Client: What is the target, and where is the site?

Consultant: It is a DUF3168 domain-containing protein, or possibly one domain of it. The site is mostly strands, with neighbouring loops.

Client: The target sequence is MLLSEVREYLKTKIECPQWYIGKIDATKEQCIGIYSIRGPRNHIALGGLENTSYSTKAISILVHWGKNANIAEQKAQEVFNVLFGQDAVIGGKRVIDFKMITTEPIGVGTDKNNIYEYVIEVNIIHER

My starting nanobody, numbered sequentially along the chain, is QVQLQESGGGLVQAGGSLRLSCAASRSILLFFNMNWYRQPPGMQRELVATISRDGDTNYADSVKGRFTISRDRARNTVYLQMNSLKPEDTGVYYCNAESLVDWFGGEDEYWGQGTQVTVSS

Predicted structure:
């Protein structure tokens, strides 16, 4: 599963002026960055990898959203809510579960431009 | 467990180079300030390099122009490129992440276990 496929899925659910993969441009007042991260090791079934029907894509989402704390928090919660408990098909693969590693969006304060930022960590469990 | 793990240390001759890596078990740590410290033999731990959450870098005077800190959030890793190494650069190098805000279930800072760097003359 590619980060670009995750981005395209999220774009269908979330209104955002600018999306980034593997970075952000912090000069934008509103943007979302998607990062591939090291996920948990897959548990291998006793028959080896050929007997598992799913894979995990571990991602982190940075929500960089303006100078109003309440608006930024609401946006971060919106992003969380389009994942947690939802059904999805991403890159033609059925999502089995969005395992939220962060149980809520984590506020990490403001950057040097006073832009509020939130981090969401999620494991996407999907069909092979 | 939230962990930092350093690697890339070793024995090198004076004038040589090493690249230290610090891998984070949670991506959120890469959105904090990240630091490299070192502890020379028989001395107190000292700050070597910082990279702020905004990407601003600062260096101890003793390493300016020789060392470079960098961060790759996509790889959950912070690096220290060490060039023109000197025997006085010998020590245990530690990665550190410090939060500027309280966050649920987290600490104010995190430390790695350290990696030994030895520079022979």
């Amino acid at each position: 599963m590619l980060l670009s496929e995750v981005r395209e899925y999220l774009k269908t659910k979330i209104e955002c002026p600018q999306w980034y993969i593997g970075k952000i441009d912090a000069t934008k007042e509103q943007c979302i960055g998607i990062y591939s991260i090291r996920g948990p090791r897959n548990h291998i079934a006793l028959g080896g990898l050929e007997n598992t029907s799913y894979s995990t894509k571990a991602i982190s989402i940075l929500v960089h959203w303006g100078k109003n704390a309440n608006i930024a928090e609401q946006k971060a919660q919106e992003v969380f809510n389009v994942l947690f408990g939802q059904d999805a098909v991403i890159g033609g693969k059925r999502v089995i579960d969005f395992k939220m590693i962060t149980t809520e969006p984590i506020g990490v304060g403001t950057d040097k431009n006073n832009i509020y930022e939130y981090v969401i960590e999620v494991n996407i469990i999907h069909e092979r | 467990q939230v962990q930092l793990q350093e690697s890339g240390g070793g024995l090198v001759q004076a004038g040589g180079s090493l690249r230290l890596s610090c891998a984070a078990s949670r991506s959120i740590l890469l959105f904090f300030n990240m630091n490299w410290y070192r502890q020379p033999p028989g001395m107190q731990r000292e700050l070597v390099a910082t990279i702020s959450r905004d990407g601003d870098t600062n260096y101890a005077d003793s390493v300016k122009g020789r060392f470079t800190i960098s961060r790759d959030r996509a790889r959950n890793t912070v690096y220290l490129q060490m060039n023109s190494l000197k025997p006085e650069d010998t020590g245990v190098y530690y990665c550190n992440a410090e939060s500027l805000v309280d966050w649920f279930g987290g600490e104010d800072e995190y430390w790695g276990q350290g990696t030994q760097v030895t520079v022979s003359s």

Consultant: Every structure here is modelled, and every effect on binding is a computed judgement of that interface, not a measurement.

Client: What does I28V + F104Y do?

Consultant: The mutant ranks better and becomes the parent sequence. In CDR1, Val28 still touches the target's Ile106, Val119 and Glu121, gives up Val108 and adds a backbone hydrogen bond to Glu121. In CDR3, Tyr104 rests against the target's Glu104, which phenylalanine only grazes. Neither swap can take sole credit.

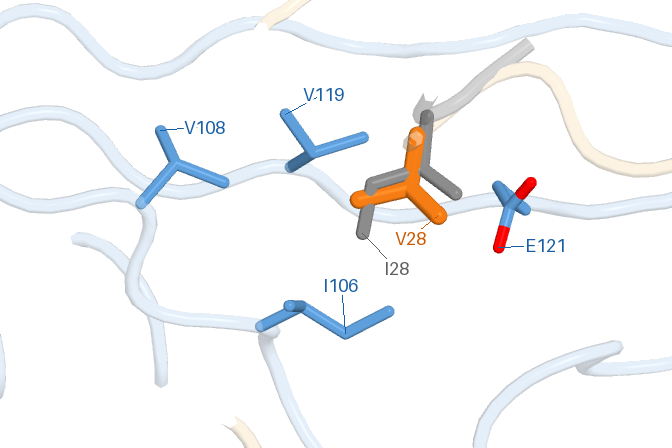
I28V beside target Ile106, Val108, Val119 and Glu121, with the old side chain gray, the new one orange and target residues blue. Here and below, any dashes link polar atoms that lie close in one sampled model; the text follows the consensus of the predictions, so the two can differ.

Client: And R26H in CDR1?

Consultant: It is inferior by the score. Arg26 lies against the target's Ile101 and forms a salt bridge with Glu121. Histidine hardly reaches either, probably because it is shorter and mostly uncharged.

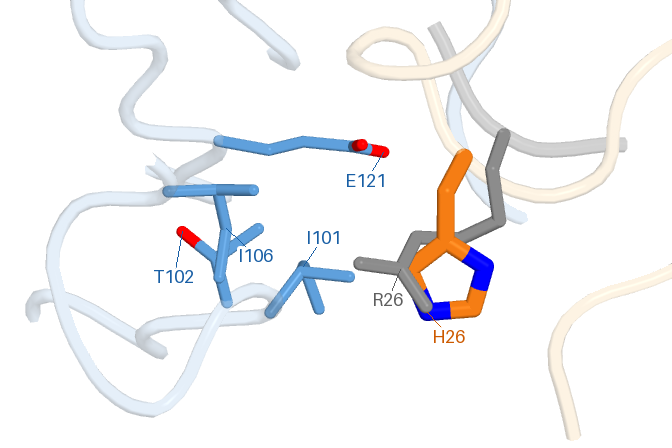
R26H with target Ile101, Thr102, Ile106 and Glu121.

Client: How about R53Y in CDR2?

Consultant: That is predicted to be very harmful. Arg53 hydrogen-bonds to the target backbone at Val108 and Thr110 and pairs with Glu117. Tyrosine lacks the charge and multiple donors this seems to require, and the mutant has no reliable placement.

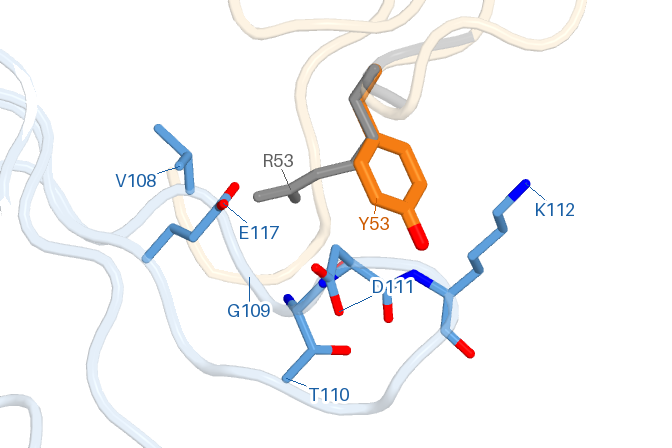
R53Y laid onto the earlier pose, with target Val108, Thr110, Asp111 and Glu117.

Client: What about D54V next door?

Consultant: It ranks far worse, leaving the binding mode uncertain. Asp54 sits near the target's like-charged Asp111, but also hydrogen-bonds to the Lys112 backbone. Valine removes the repulsion yet cannot accept that bond, and may suit this polar spot poorly.

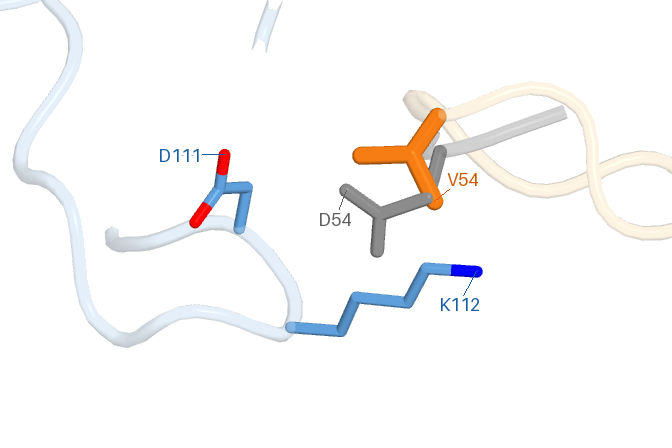
D54V laid onto the earlier pose, near target Asp111 and Lys112.

Client: How does D56E + Y104F fare?

Consultant: This mutant ranks worse. In CDR2, Asp56 has a salt bridge to the target's Lys112 that the longer glutamate does not maintain, while Phe104 loses tyrosine's contact with the target's Glu104. Either loss could be responsible.

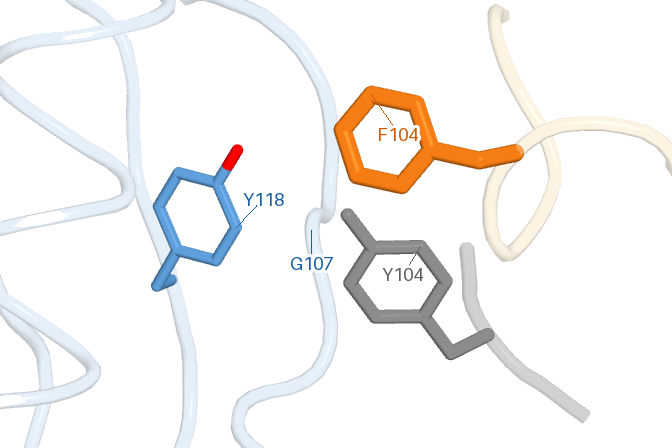
Y104F near target Gly107 and Tyr118, with the old binder laid onto the new pose.

Client: What happens with F31Y in CDR1?

Consultant: By the score it is far inferior. Phe31 nestles among the target's Tyr35, Leu62 and Val119. The mutant's pose is too uncertain to interpret, but an extra hydroxyl may be hard to accommodate in that hydrophobic patch.

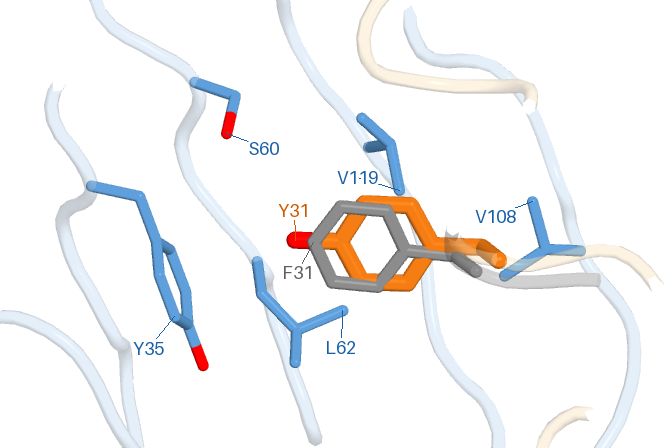
F31Y among target Tyr35, Ser60, Leu62, Val108 and Val119.

Client: And V28F?

Consultant: The swap is predicted to be helpful and joins the parent sequence. Phe28 has the same target partners as valine, Ile106, Val119 and Glu121, and keeps the backbone hydrogen bond. The ring may cover them more fully, though the contacts alone don't explain the gain.

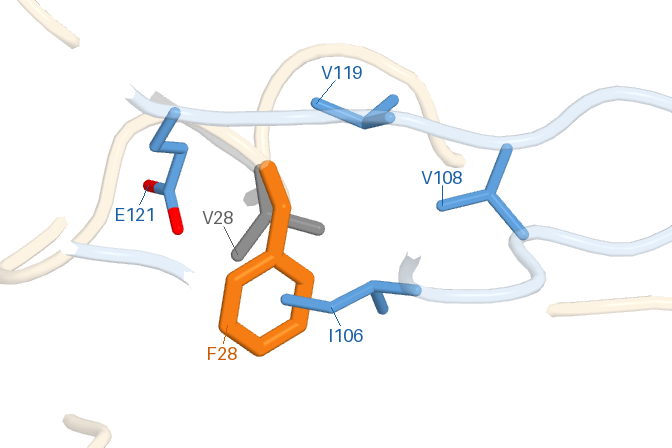
V28F against target Ile106, Val108, Val119 and Glu121.

Client: What about F28I + D54E?

Consultant: Together they rank much worse. Ile28 picks up the target's Val108 but no longer leans on Glu121. Glu54 reaches the target's Lys112 backbone while staying near negative Asp111. This mutant cannot separate the two effects.

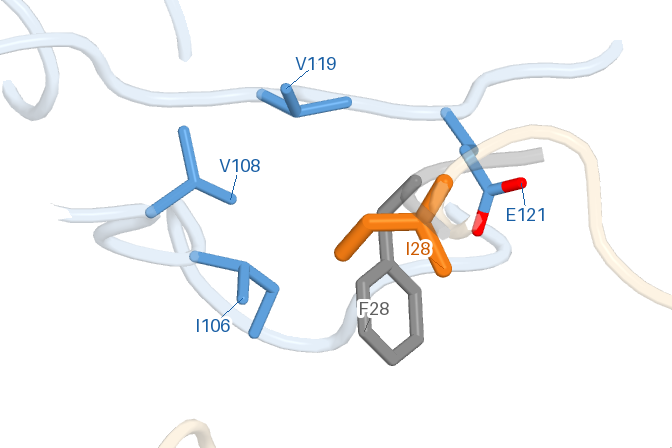
F28I with target Ile106, Val108, Val119 and Glu121.

Client: Does V101L in CDR3 matter?

Consultant: It is predicted to be harmless, with no clear gain, so valine stays. The contact moves from the target's Gly109 to Thr110, apparently an even trade.

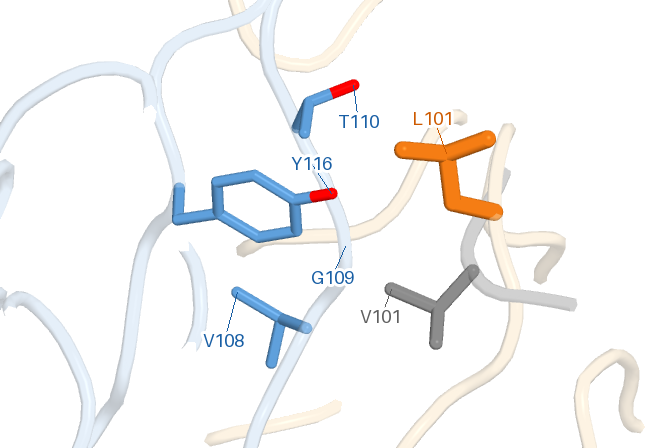
V101L near target Val108, Gly109, Thr110 and Tyr116.

Client: And its neighbour, L100D?

Consultant: This one is superior by the score and is carried forward. Leu100 only brushes the target's Thr110, whereas aspartate hydrogen-bonds to both its side chain and its backbone. A carboxylate likely suits those polar groups better than a hydrocarbon does.

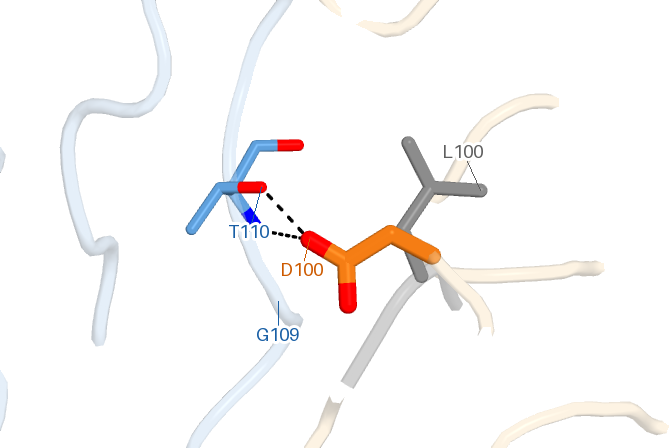
L100D beside target Gly109 and Thr110.

Client: What does F31L do?

Consultant: It is predicted to be strongly harmful. The parent's ring contacts the target's Tyr35, Ser60, Leu62 and Val119, while leucine yields no dependable pose. Taken with the tyrosine result, this suggests the patch needs phenylalanine's shape as well as its hydrophobicity.

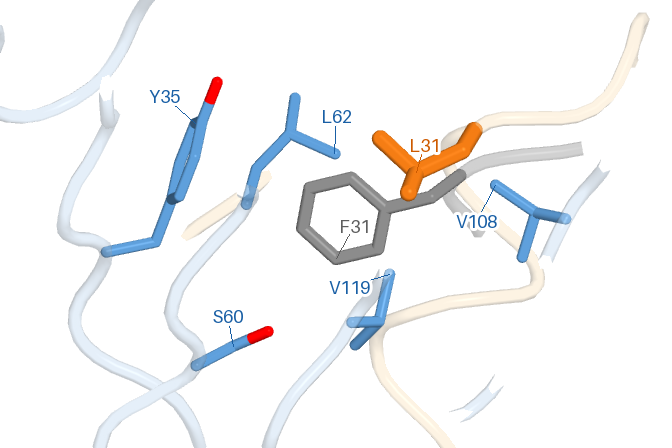
F31L among target Tyr35, Ser60, Leu62, Val108 and Val119.

Client: How about W103Q in CDR3?

Consultant: It ranks about level and is not kept. Like tryptophan, glutamine touches the target's Gly107, and it adds hydrogen bonds to the Val108 and Gly109 backbone. Those may simply replace bonds to water.

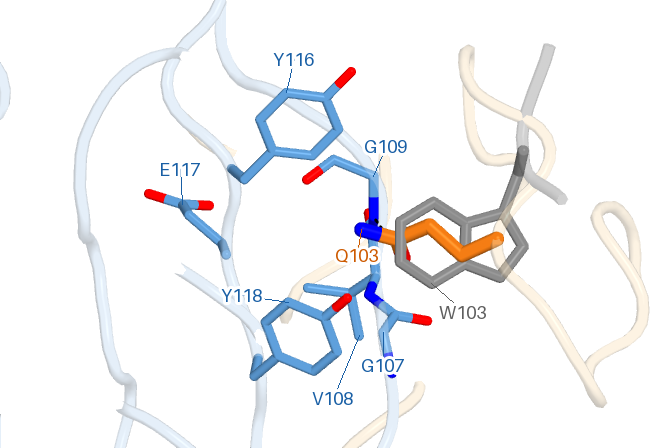
W103Q near target Gly107, Val108 and Gly109, with the old binder laid onto the new pose.

Client: And S27T in CDR1?

Consultant: The mutant is markedly inferior by the score. Ser27 touches the target's Ile37 and hydrogen-bonds to Ser60 and Glu121. Threonine retains only the backbone bond to Glu121, so its extra methyl probably displaces the hydroxyl. The binder's Asp56 also loses its salt bridge.

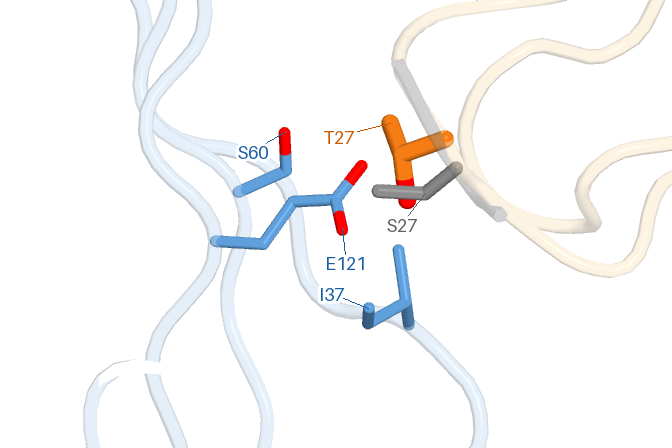
S27T with target Ile37, Ser60 and Glu121.

Client: What about F28I alone?

Consultant: It ranks far worse, with no swap at Asp54 involved. Isoleucine again trades packing against the target's Glu121 for Val108, and a backbone hydrogen bond between framework Ala74 and the target's Arg38 disappears. Isoleucine's branched shape may seat the binder differently.

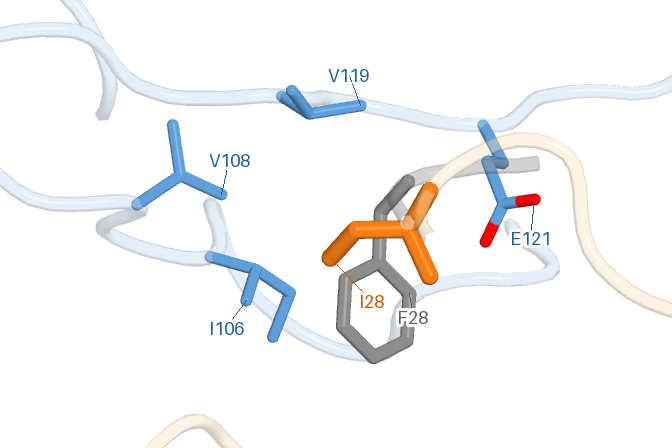
F28I beside target Ile106, Val108, Val119 and Glu121.

Client: How does W103F compare?

Consultant: It is essentially unchanged by the score, so the parent sequence stands. Phenylalanine extends tryptophan's contact with the target's Gly107 to Val108, Gly109 and Tyr116, but more contacts here bring no predicted benefit.

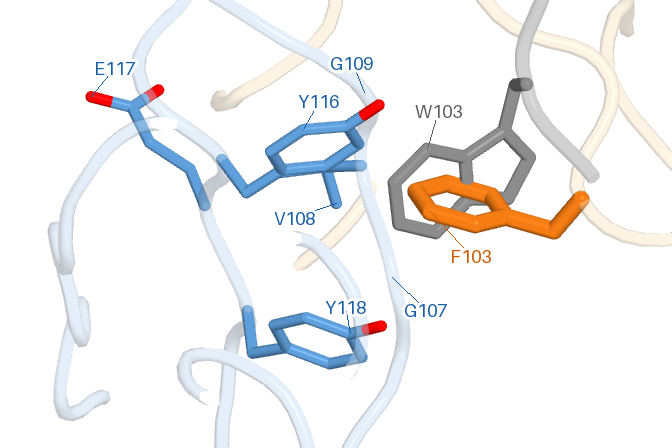
W103F near target Gly107, Val108, Gly109 and Tyr116.

Client: And W103R?

Consultant: That ranks better and enters the parent sequence. Arginine gives up the target's Gly107 and finds no lasting partner, while the binder's Phe28 and Val101 both gain contact with the target's Val108. The benefit may be indirect, since Arg103's own contacts cannot explain it.

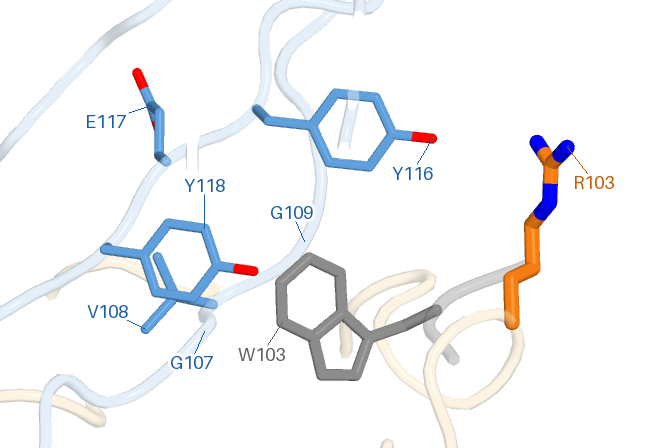
W103R with target Gly107, Val108, Tyr116 and Glu117.

Client: What does D56S do?

Consultant: It is predicted to be harmful. Serine loses the salt bridge to the target's Lys112. The binder's Asp54 takes over that pairing, but apparently does not make up for it.

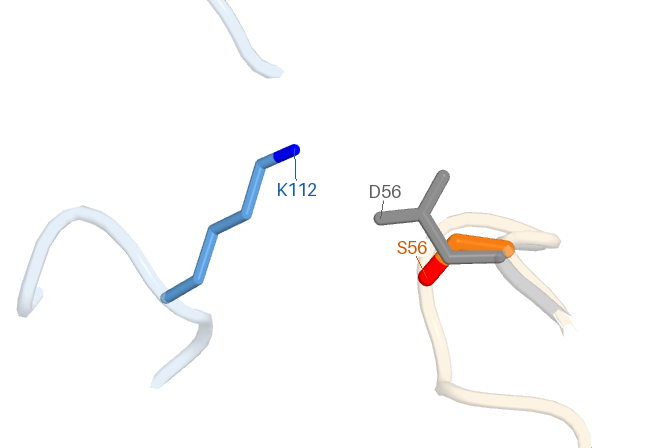
D56S near target Lys112.

Client: Which design comes out best?

Consultant: The one with I28F + L100D + W103R + F104Y relative to the start. It ranks far better than the starting nanobody, and its predicted interface is confident.

Its sequence is QVQLQESGGGLVQAGGSLRLSCAASRSFLLFFNMNWYRQPPGMQRELVATISRDGDTNYADSVKGRFTISRDRARNTVYLQMNSLKPEDTGVYYCNAESDVDRYGGEDEYWGQGTQVTVSS

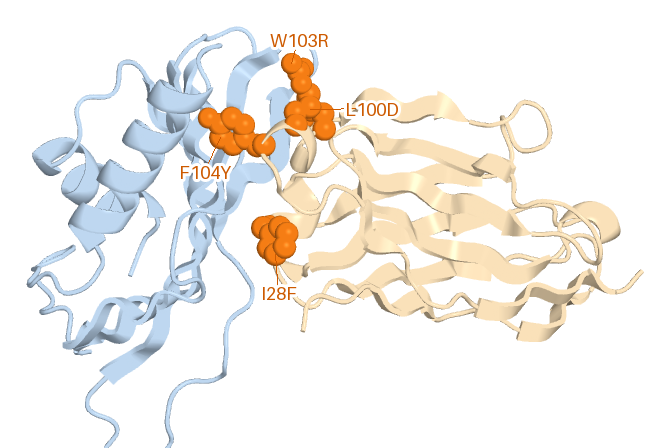
The final complex, with the target pale blue, the binder pale orange and side chains that differ from the start as orange spheres.

Client: So what does this target want from a binder?

Consultant: In CDR1, the predictions favor phenylalanine at 28 and 31, covering the target's hydrophobic Ile106, Val108, Val119, Tyr35 and Leu62. Beside them, they favor a small Ser27 bonding to the target's Ser60 and Glu121, and a long, positive Arg26 pairing with that glutamate.

Around the target's Val108 to Lys112, they favor polar partners: Arg53 for the backbone and Glu117, Asp54 and Asp56 beside Lys112, and Asp100 for Thr110. Binder positions 101 and 103 look more tolerant, with arginine preferred at 103, and the evidence for Tyr104 comes only from paired swaps.

They argue against removing the charges at 26, 53, 54 or 56, and against even conservative swaps at 27 and 31 or isoleucine at 28, where similar chemistry seems no substitute for fit.